Student: The target is a DUF2267 domain-containing protein from Agrobacterium, possibly just one domain of it: MAALEKSQAGSRLMTVPEDYRNASDDFEAFLLDLRDISGLQTTHQCYTMLQGVFQVFRRRLDVADAARFVSKLPLLLGALFISDWDIAEPLRPFVQIDAMNREVKTLRHNHNVSVDDAIQCVSQALRRDMGELGLSEALRDLPPEASNFWSL

The starting design is this minibinder: SKKKKLKKLKDALKKLKKEAKKYPDKSSFKKRIFSKFMKKLMKQFEKVFDYLKKKGDGGDDDDSDIEDALIALLELILKQIKKMLEIFNR

A model of the two together, with the target as the first chain:
Amino acid sequence: MAALEKSQAGSRLMTVPEDYRNASDDFEAFLLDLRDISGLQTTHQCYTMLQGVFQVFRRRLDVADAARFVSKLPLLLGALFISDWDIAEPLRPFVQIDAMNREVKTLRHNHNVSVDDAIQCVSQALRRDMGELGLSEALRDLPPEASNFWSL
Amino acid sequence: SKKKKLKKLKDALKKLKKEAKKYPDKSSFKKRIFSKFMKKLMKQFEKVFDYLKKKGDGGDDDDSDIEDALIALLELILKQIKKMLEIFNR
């Protein structure tokens, strides 16, 4: 039984369900993927860009559609999506992607970091994290413009 | 009634806040990010709850679908806080 004193067997024998333990690891991995896709230098910058993209998308969904979308997101992405949400803000229409990317830049006004294709970068990171099927499932019952937002 | 449901949801948040206080903030990045998001979700619950109460003061039945959606959002927020506490305790 010499393996017991060497191994971190206590940690393995006291296993936690992998999906619970991995939730923060999955969020960190998402930000690292987003950094690599966007060319931003830090995960903090990726975090604030993600906030902006989620805010731009969220302001185009009514509450029921936003809740449906969130219910299909990984735990910490869903938490971020819900956070700092102005429920009273009037609904905005989906517009051309360049205009919505400019909205993302406007929301990052006090940050000295700019990416012209922020929505596309987050879309690619979401697909790597959730898979095509996972993202498609999150968008299933939403308006077709919501699917178009993430199409690239 | 919606009033009874709102009271139950608020009481549930109070219970979750007490549970969260049993686990002080941790220095590790993983535990700090969980604590940060739990605080944000609890704050968001309060904002949605207060917004829903203001709409209820009007007593207008035409707002029923919006109120139902806001109640569902409150339920979702509580569910996410509960999941995070379960992970935090593990």
């Amino acid at each position: 039984m010499a393996a017991l004193e060497k191994s971190q067997a206590g940690s393995r024998l006291m296993t936690v369900p992998e999906d619970y333990r991995n939730a923060s690891d999955d969020f960190e991995a998402f930000l690292l993927d987003l950094r690599d896709i966007s060319g931003l230098q830090t995960t903090h910058q990726c975090y604030t860009m993600l906030q902006g993209v989620f805010q731009v998308f969220r302001r185009r969904l009514d509450v029921a559609d936003a809740a449906r979308f969130v219910s299909k997101l990984p735990l910490l992405l869903g938490a971020l999506f819900i956070s700092d949400w102005d429920i009273a803000e009037p609904l905005r229409p989906f517009v051309q992607i360049d205009a919505m990317n400019r909205e993302v830049k406007t929301l990052r006004h006090n940050h000295n970091v700019s990416v012209d294709d922020a929505i596309q970068c987050v879309s690619q990171a979401l697909r790597r994290d959730m898979g095509e099927l996972g993202l498609s499932e999150a968008l299933r019952d939403l308006p077709p413009e919501a699917s178009n937002f993430w199409s690239l | 009634s919606k009033k009874k449901k709102l009271k139950k949801l608020k009481d549930a948040l109070k219970k979750l806040k007490k549970e969260a206080k049993k686990y002080p903030d941790k220095s590790s990045f993983k535990k700090r990010i969980f604590s940060k998001f739990m605080k944000k979700l609890m704050k968001q619950f309060e904002k949605v709850f207060d917004y829903l109460k203001k709409k209820g003061d009007g007593g207008d039945d035409d707002d029923s679908d919006i109120e139902d959606a806001l109640i569902a959002l409150l339920e979702l927020i509580l569910k996410q806080i509960k999941k995070m506490l379960e992970i935090f305790n593990r």

How does it sit on the target?

Tutor: Plausible as they may be, all the structures and binding effects here are predictions, not measurements. The binder uses its second and third helices. On helix 2, Phe37 lies against target Phe27, Tyr47, Ala79 and Leu80, while Gln44 meets a target loop at Asp84 and Trp85. Binder Lys30 and Lys40 form salt bridges with target Asp25 and Asp84, respectively. Helix 3 lays mostly hydrophobic side chains over target Val63, Ala67, Val70, Leu75 and Ile82.

Student: What happens with p.Gln44Ile?

Tutor: The modelled interaction gets much weaker. Binder Gln44 rests against target Ile82 and Trp85 and hydrogen-bonds to the backbone of Asp84 and Trp85. Isoleucine has no polar group for those bonds, which probably explains the loss, although the mutant's placement is too uncertain to read new contacts from it.

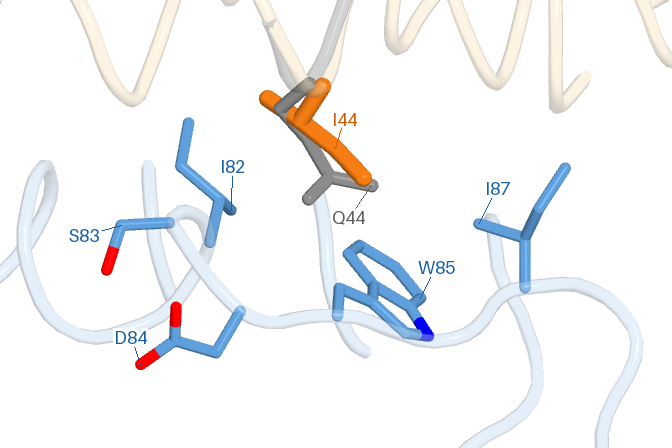
The site of p.Gln44Ile near target Ile82, Asp84 and Trp85, with the old side chain gray, the new one orange and target residues blue. Throughout, dashed lines are the polar contacts of just the one model drawn; the text counts only contacts that most of the models share.

Student: And p.Gln80Glu, on helix 3?

Tutor: The modelled interaction stays about the same. Binder Gln80 only brushes target Val70, Leu75, Gly78, Ala79 and Ile82. Glutamate still grazes Leu75 and Ile82, while binder Ile33 loses contact with target Phe27. Such light contact may be why the added charge is tolerated. The starting design remains the current lead.

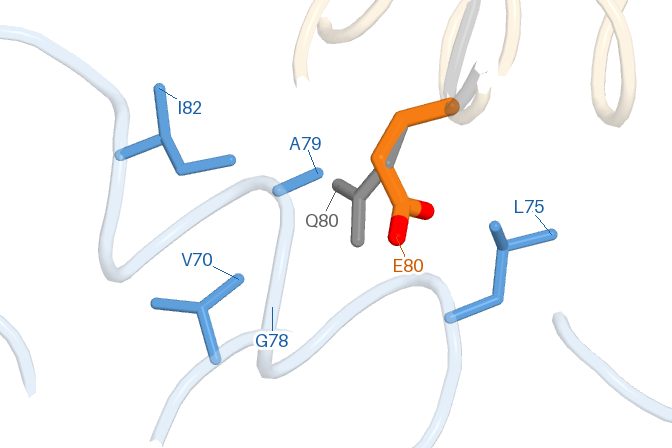
A close-up of p.Gln80Glu with target Val70, Leu75 and Ile82.

Student: What does p.Lys40Gln do?

Tutor: It makes the modelled interaction weaker. Binder Lys40 leans on target Ser83 and pairs with Asp84. Glutamine keeps the Ser83 contact and adds a hydrogen bond to it, but the salt bridge is gone. A neutral hydrogen bond seems a poor trade for the charge.

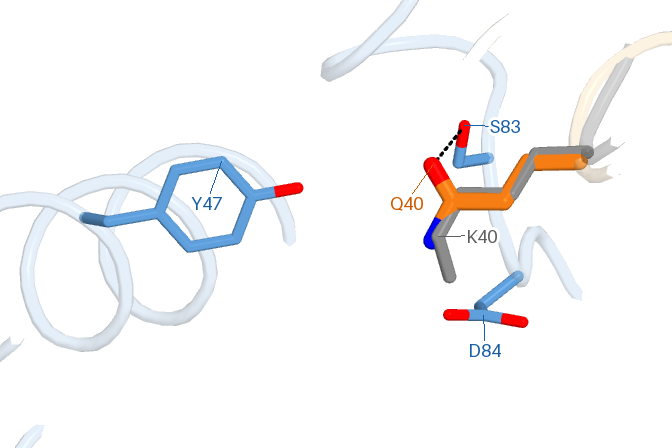
The substitution p.Lys40Gln beside target Tyr47, Ser83 and Asp84.

Student: How about p.Lys40Met at the same position?

Tutor: Here too the modelled interaction gets weaker. Methionine is long and flexible like lysine, but uncharged. It cannot pair with target Asp84 and only skims Tyr47, Leu80 and Ser83, so a similar shape is apparently not enough.

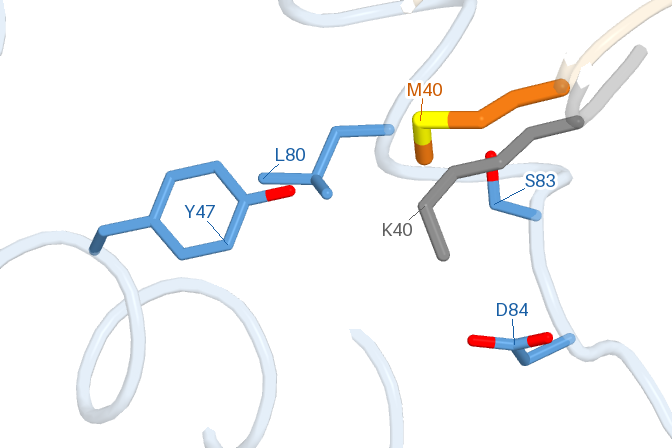
The substitution p.Lys40Met among target Tyr47, Leu80, Ser83 and Asp84.

Student: And p.Lys40Arg?

Tutor: The modelled interaction is essentially unchanged. Arginine stays against target Ser83 and hydrogen-bonds to Tyr47, and binder Leu76 gains contact with target Ser71. The salt bridge to Asp84 is absent here as well, so that particular pairing is dispensable. What lysine and arginine share is positive charge, which I infer suits the neighborhood of acidic Asp84. The current lead keeps lysine.

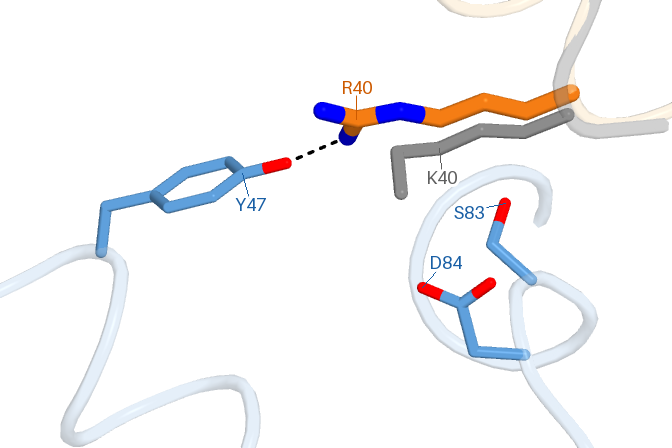
A view of p.Lys40Arg with target Tyr47, Ser83 and Asp84.

Student: What comes of p.Phe88Leu, near the end of helix 3?

Tutor: The modelled interaction gets stronger, and this mutant becomes the current lead. Neither phenylalanine nor leucine holds a lasting contact with the target, so the interface doesn't explain the gain. Leucine is smaller and favors helices, and might suit the binder's own fold, but that is a guess.

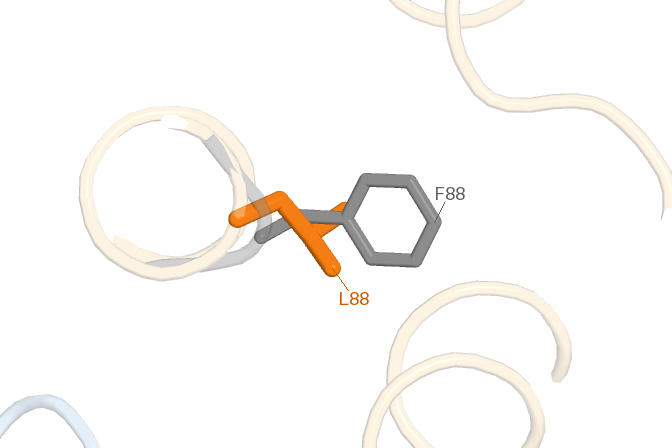
The binder substitution p.Phe88Leu, with no target residue near enough to draw.

Student: With Leu88 in place, what about p.Lys36Ser?

Tutor: There is no real change in the modelled interaction. Binder Lys36 just grazes target Tyr47, and the short serine makes no persistent contact. Elsewhere, binder Ser28 gains a hydrogen bond to target Tyr20, while binder Phe37 loses touch with Tyr47. The lysine seems to contribute little, and the substitution isn't kept.

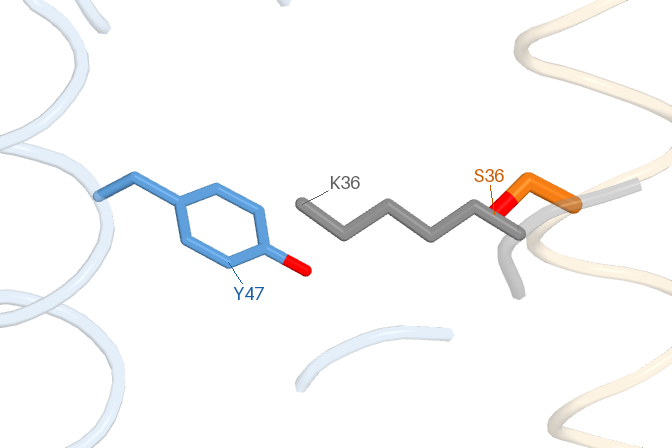
The site of p.Lys36Ser next to target Tyr47.

Student: And p.Arg90Asn, at the binder's last residue?

Tutor: The modelled interaction holds level. Arginine's glancing contact with target Pro17 disappears, asparagine finds no regular partner, and binder Lys36 picks up a hydrogen bond to target Tyr47. This loop end probably bears little load. The current lead stays as it is.

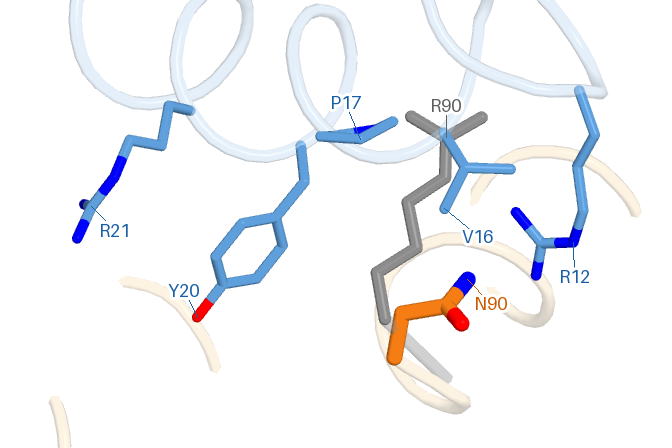
A close-up of p.Arg90Asn with target Arg12, Val16, Pro17, Tyr20 and Arg21.

Student: How does p.Tyr51Trp fare?

Tutor: It leaves the modelled interaction much as it is. Binder Tyr51, on helix 2, covers target loop residues Ile87 and Ala88, whereas tryptophan contacts only Ile87. Either aromatic ring seems able to shelter that isoleucine, and the bigger one offers no advantage, so tyrosine stays.

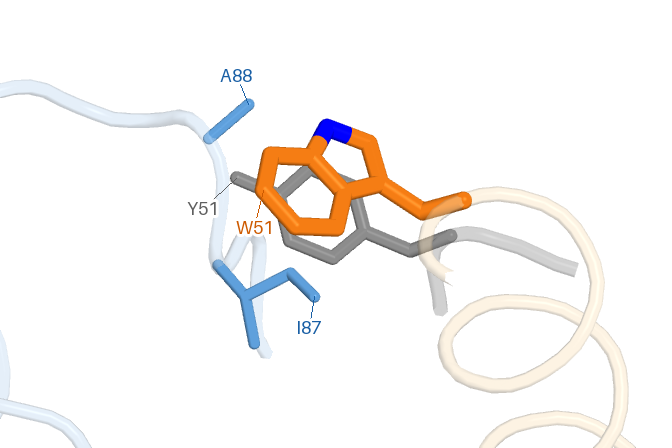
The substitution p.Tyr51Trp beside target Ile87 and Ala88.

Student: What about p.Gln44Pro?

Tutor: The modelled interaction gets far weaker, and the mutant has no reliable placement on the target. Like isoleucine, proline cannot replace glutamine's hydrogen bonds to the backbone of target Asp84 and Trp85. It may also distort helix 2, but the shared loss points to the side-chain amide as an anchor.

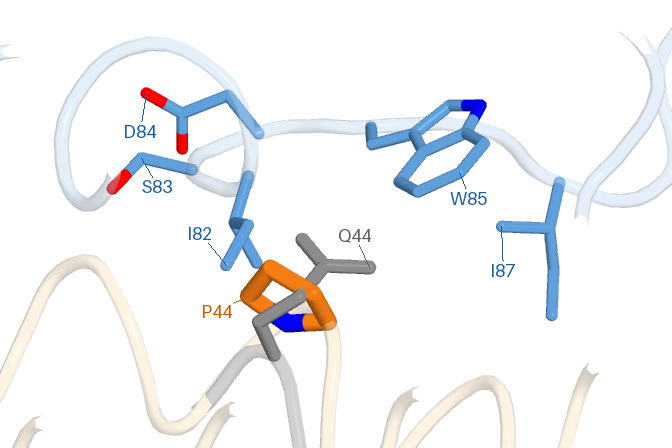
The p.Gln44Pro mutant laid onto the earlier design's pose, with target Ile82, Asp84 and Trp85.

Student: What is the effect of p.Phe37Lys?

Tutor: A much weaker modelled interaction. In the current lead, binder Phe37 nestles among target Phe27, Tyr47, Leu76, Ala79 and Leu80. Lysine retains only a hydrogen bond to Tyr47. Binder Lys30 and Gln44 also lose their packing with target Ser24 and Trp85, respectively, though binder Leu76 gains target Ser71. A charged group is probably a poor substitute for a ring in so hydrophobic a patch.

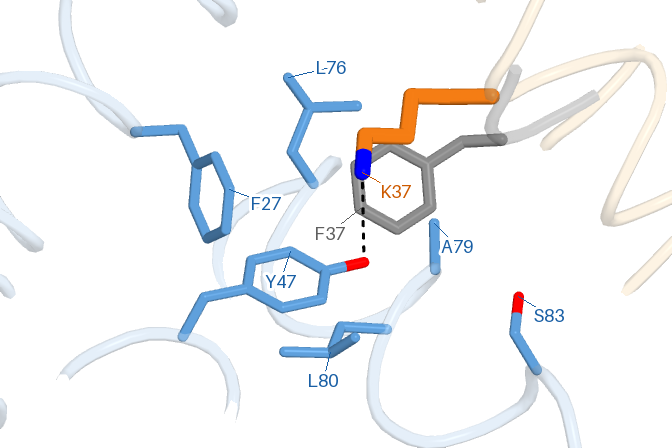
The substitution p.Phe37Lys amid target Phe27, Tyr47, Leu76, Ala79 and Leu80.

Student: And p.Ile77Val, on helix 3?

Tutor: The modelled interaction gets weaker by a wide margin. Both isoleucine and valine sit against target Ile82, so the contacts don't account for it. Valine is one carbon shorter and might leave a gap at the interface or within the binder. Even a conservative substitution can be costly.

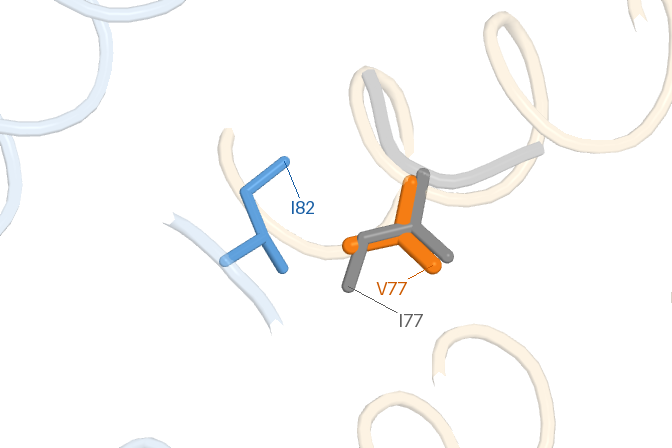
A view of p.Ile77Val against target Ile82.

Student: What does p.Phe37Arg give?

Tutor: Again the modelled interaction is far weaker. Arginine hydrogen-bonds to target Tyr47 and lies along Tyr47 and Leu76, but gives up phenylalanine's contacts with Phe27, Ala79 and Leu80. Together with the lysine mutant, this suggests that a bond to Tyr47 cannot make up for lost hydrophobic packing.

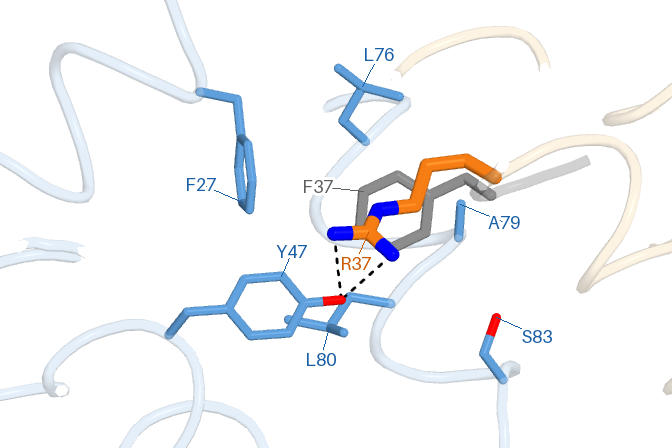
The substitution p.Phe37Arg amid target Phe27, Tyr47, Leu76, Ala79 and Leu80.

Student: How about p.Phe34Val, a turn earlier on that helix?

Tutor: The modelled interaction gets stronger, making this mutant the current lead. Binder Phe34 presses against target Ala23 and Leu76, while valine only lightly meets Ser24 and Leu76. Binder Leu76 gains contact with target Ser71, and binder Lys30 loses its contact with target Ser24. Less bulk may let the helices settle more comfortably. The Ser71 contact alone is an unlikely explanation, since it also appears with p.Lys40Arg and p.Phe37Lys.

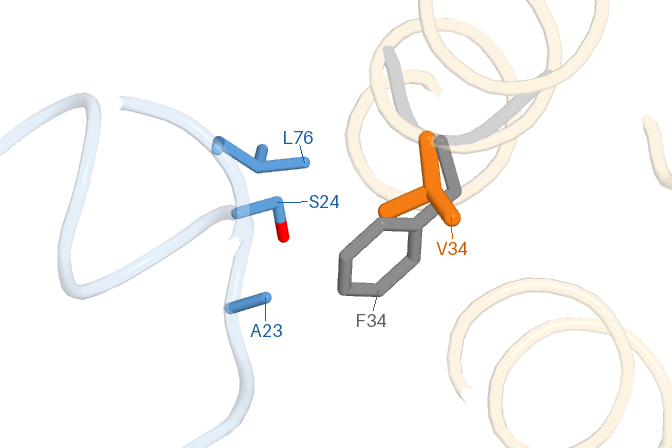
A close-up of p.Phe34Val with target Ala23, Ser24 and Leu76.

Student: With Leu88 and Val34 carried forward, what does p.Ile66Lys do?

Tutor: It makes the modelled interaction stronger and joins the current lead. Neither side chain at this helix 3 position stays in contact with the target, although binder Lys30 regains target Ser24. The effect is presumably indirect. Lysine could be more at home in solvent, or near the binder's preceding acidic stretch, but the contacts don't settle it.

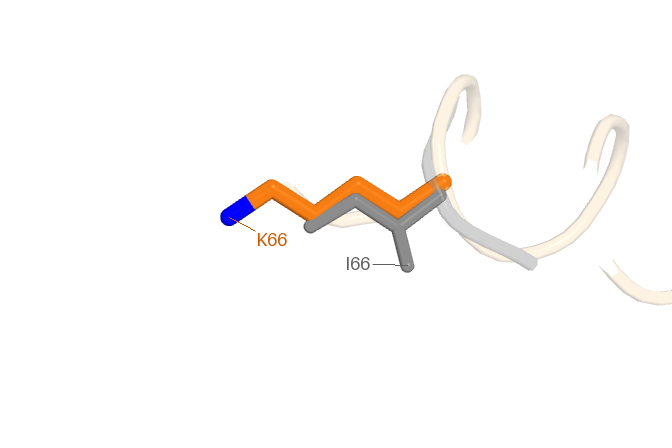
The binder substitution p.Ile66Lys, with no target residue within drawing range.

Student: And p.Lys30Asn?

Tutor: The modelled interaction hardly moves. Binder Lys30 touches target Ser24 and forms a salt bridge with Asp25. Asparagine keeps only Ser24, and binder Leu76 slips away from target Ser71. This salt bridge seems to add little, perhaps because water competes for it. The current lead retains lysine.

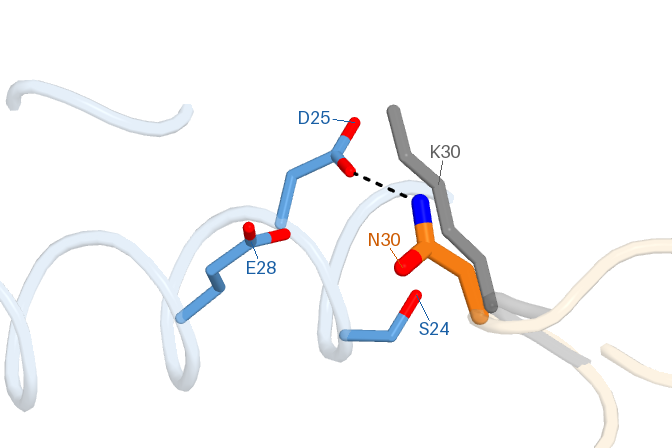
The site of p.Lys30Asn near target Ser24, Asp25 and Glu28.

Student: What about p.Arg90Asn, now on this current lead?

Tutor: The modelled interaction again stays about the same, so the substitution is left out. Here arginine has no consistent target partner, and asparagine just brushes target Val16. Binder Ile87 gains target Tyr20, while binder Ile33 and Leu76 lose target Ser24 and Ser71, respectively. On both backgrounds, the last residue seems to matter little.

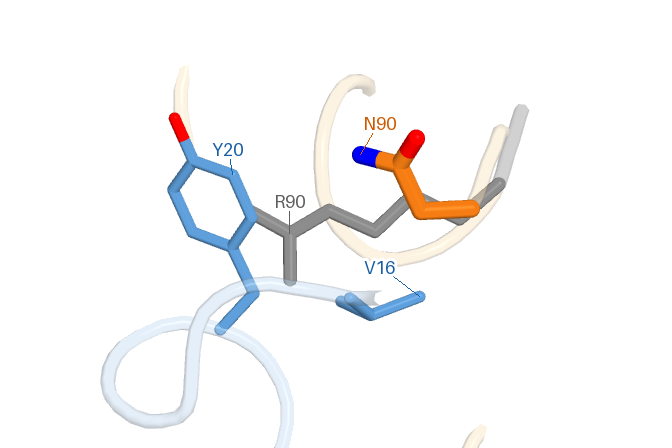
A view of p.Arg90Asn with target Val16 and Tyr20.

Student: Which design is best overall?

Tutor: The one carrying p.Phe88Leu, p.Phe34Val and p.Ile66Lys. Its modelled interaction is much stronger than the starting design's, and its interface is predicted with confidence. Its sequence is: SKKKKLKKLKDALKKLKKEAKKYPDKSSFKKRIVSKFMKKLMKQFEKVFDYLKKKGDGGDDDDSDKEDALIALLELILKQIKKMLEILNR

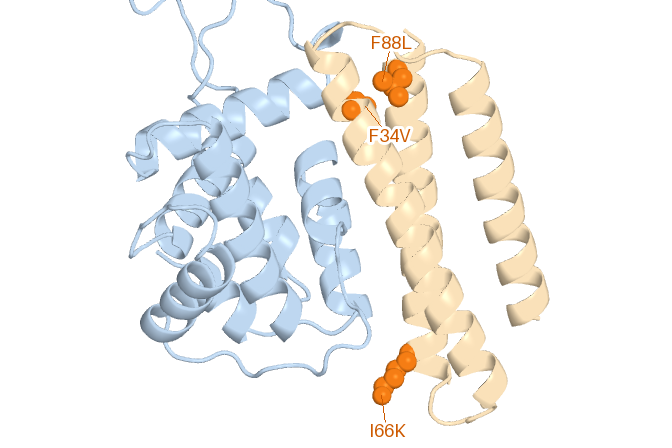
The whole final complex, with the target pale blue, the binder pale orange and the side chains that differ from the start as orange spheres.

Student: So what does this target want from a binder?

Tutor: The predictions favor a hydrophobic ring at binder position 37, filling the patch around target Phe27, Leu76, Ala79 and Leu80, and glutamine at 44, bonding to the backbone of target Asp84 and Trp85. They also favor isoleucine at 77 against target Ile82, and a positive side chain at 40. Binder Leu41, Val48, Leu70, Leu73 and Leu76 supply further hydrophobic contact, though no mutant tests them.

Binder positions 30, 36, 51, 80 and 90 tolerate the substitutions tried. The predicted gains come where contact is light or absent, with valine at 34, lysine at 66 and leucine at 88 each replacing a hydrophobic residue with something smaller or more polar. What the predictions advise against is a positive charge at 37, removing the amide at 44, shortening the side chain at 77, or neutralizing position 40.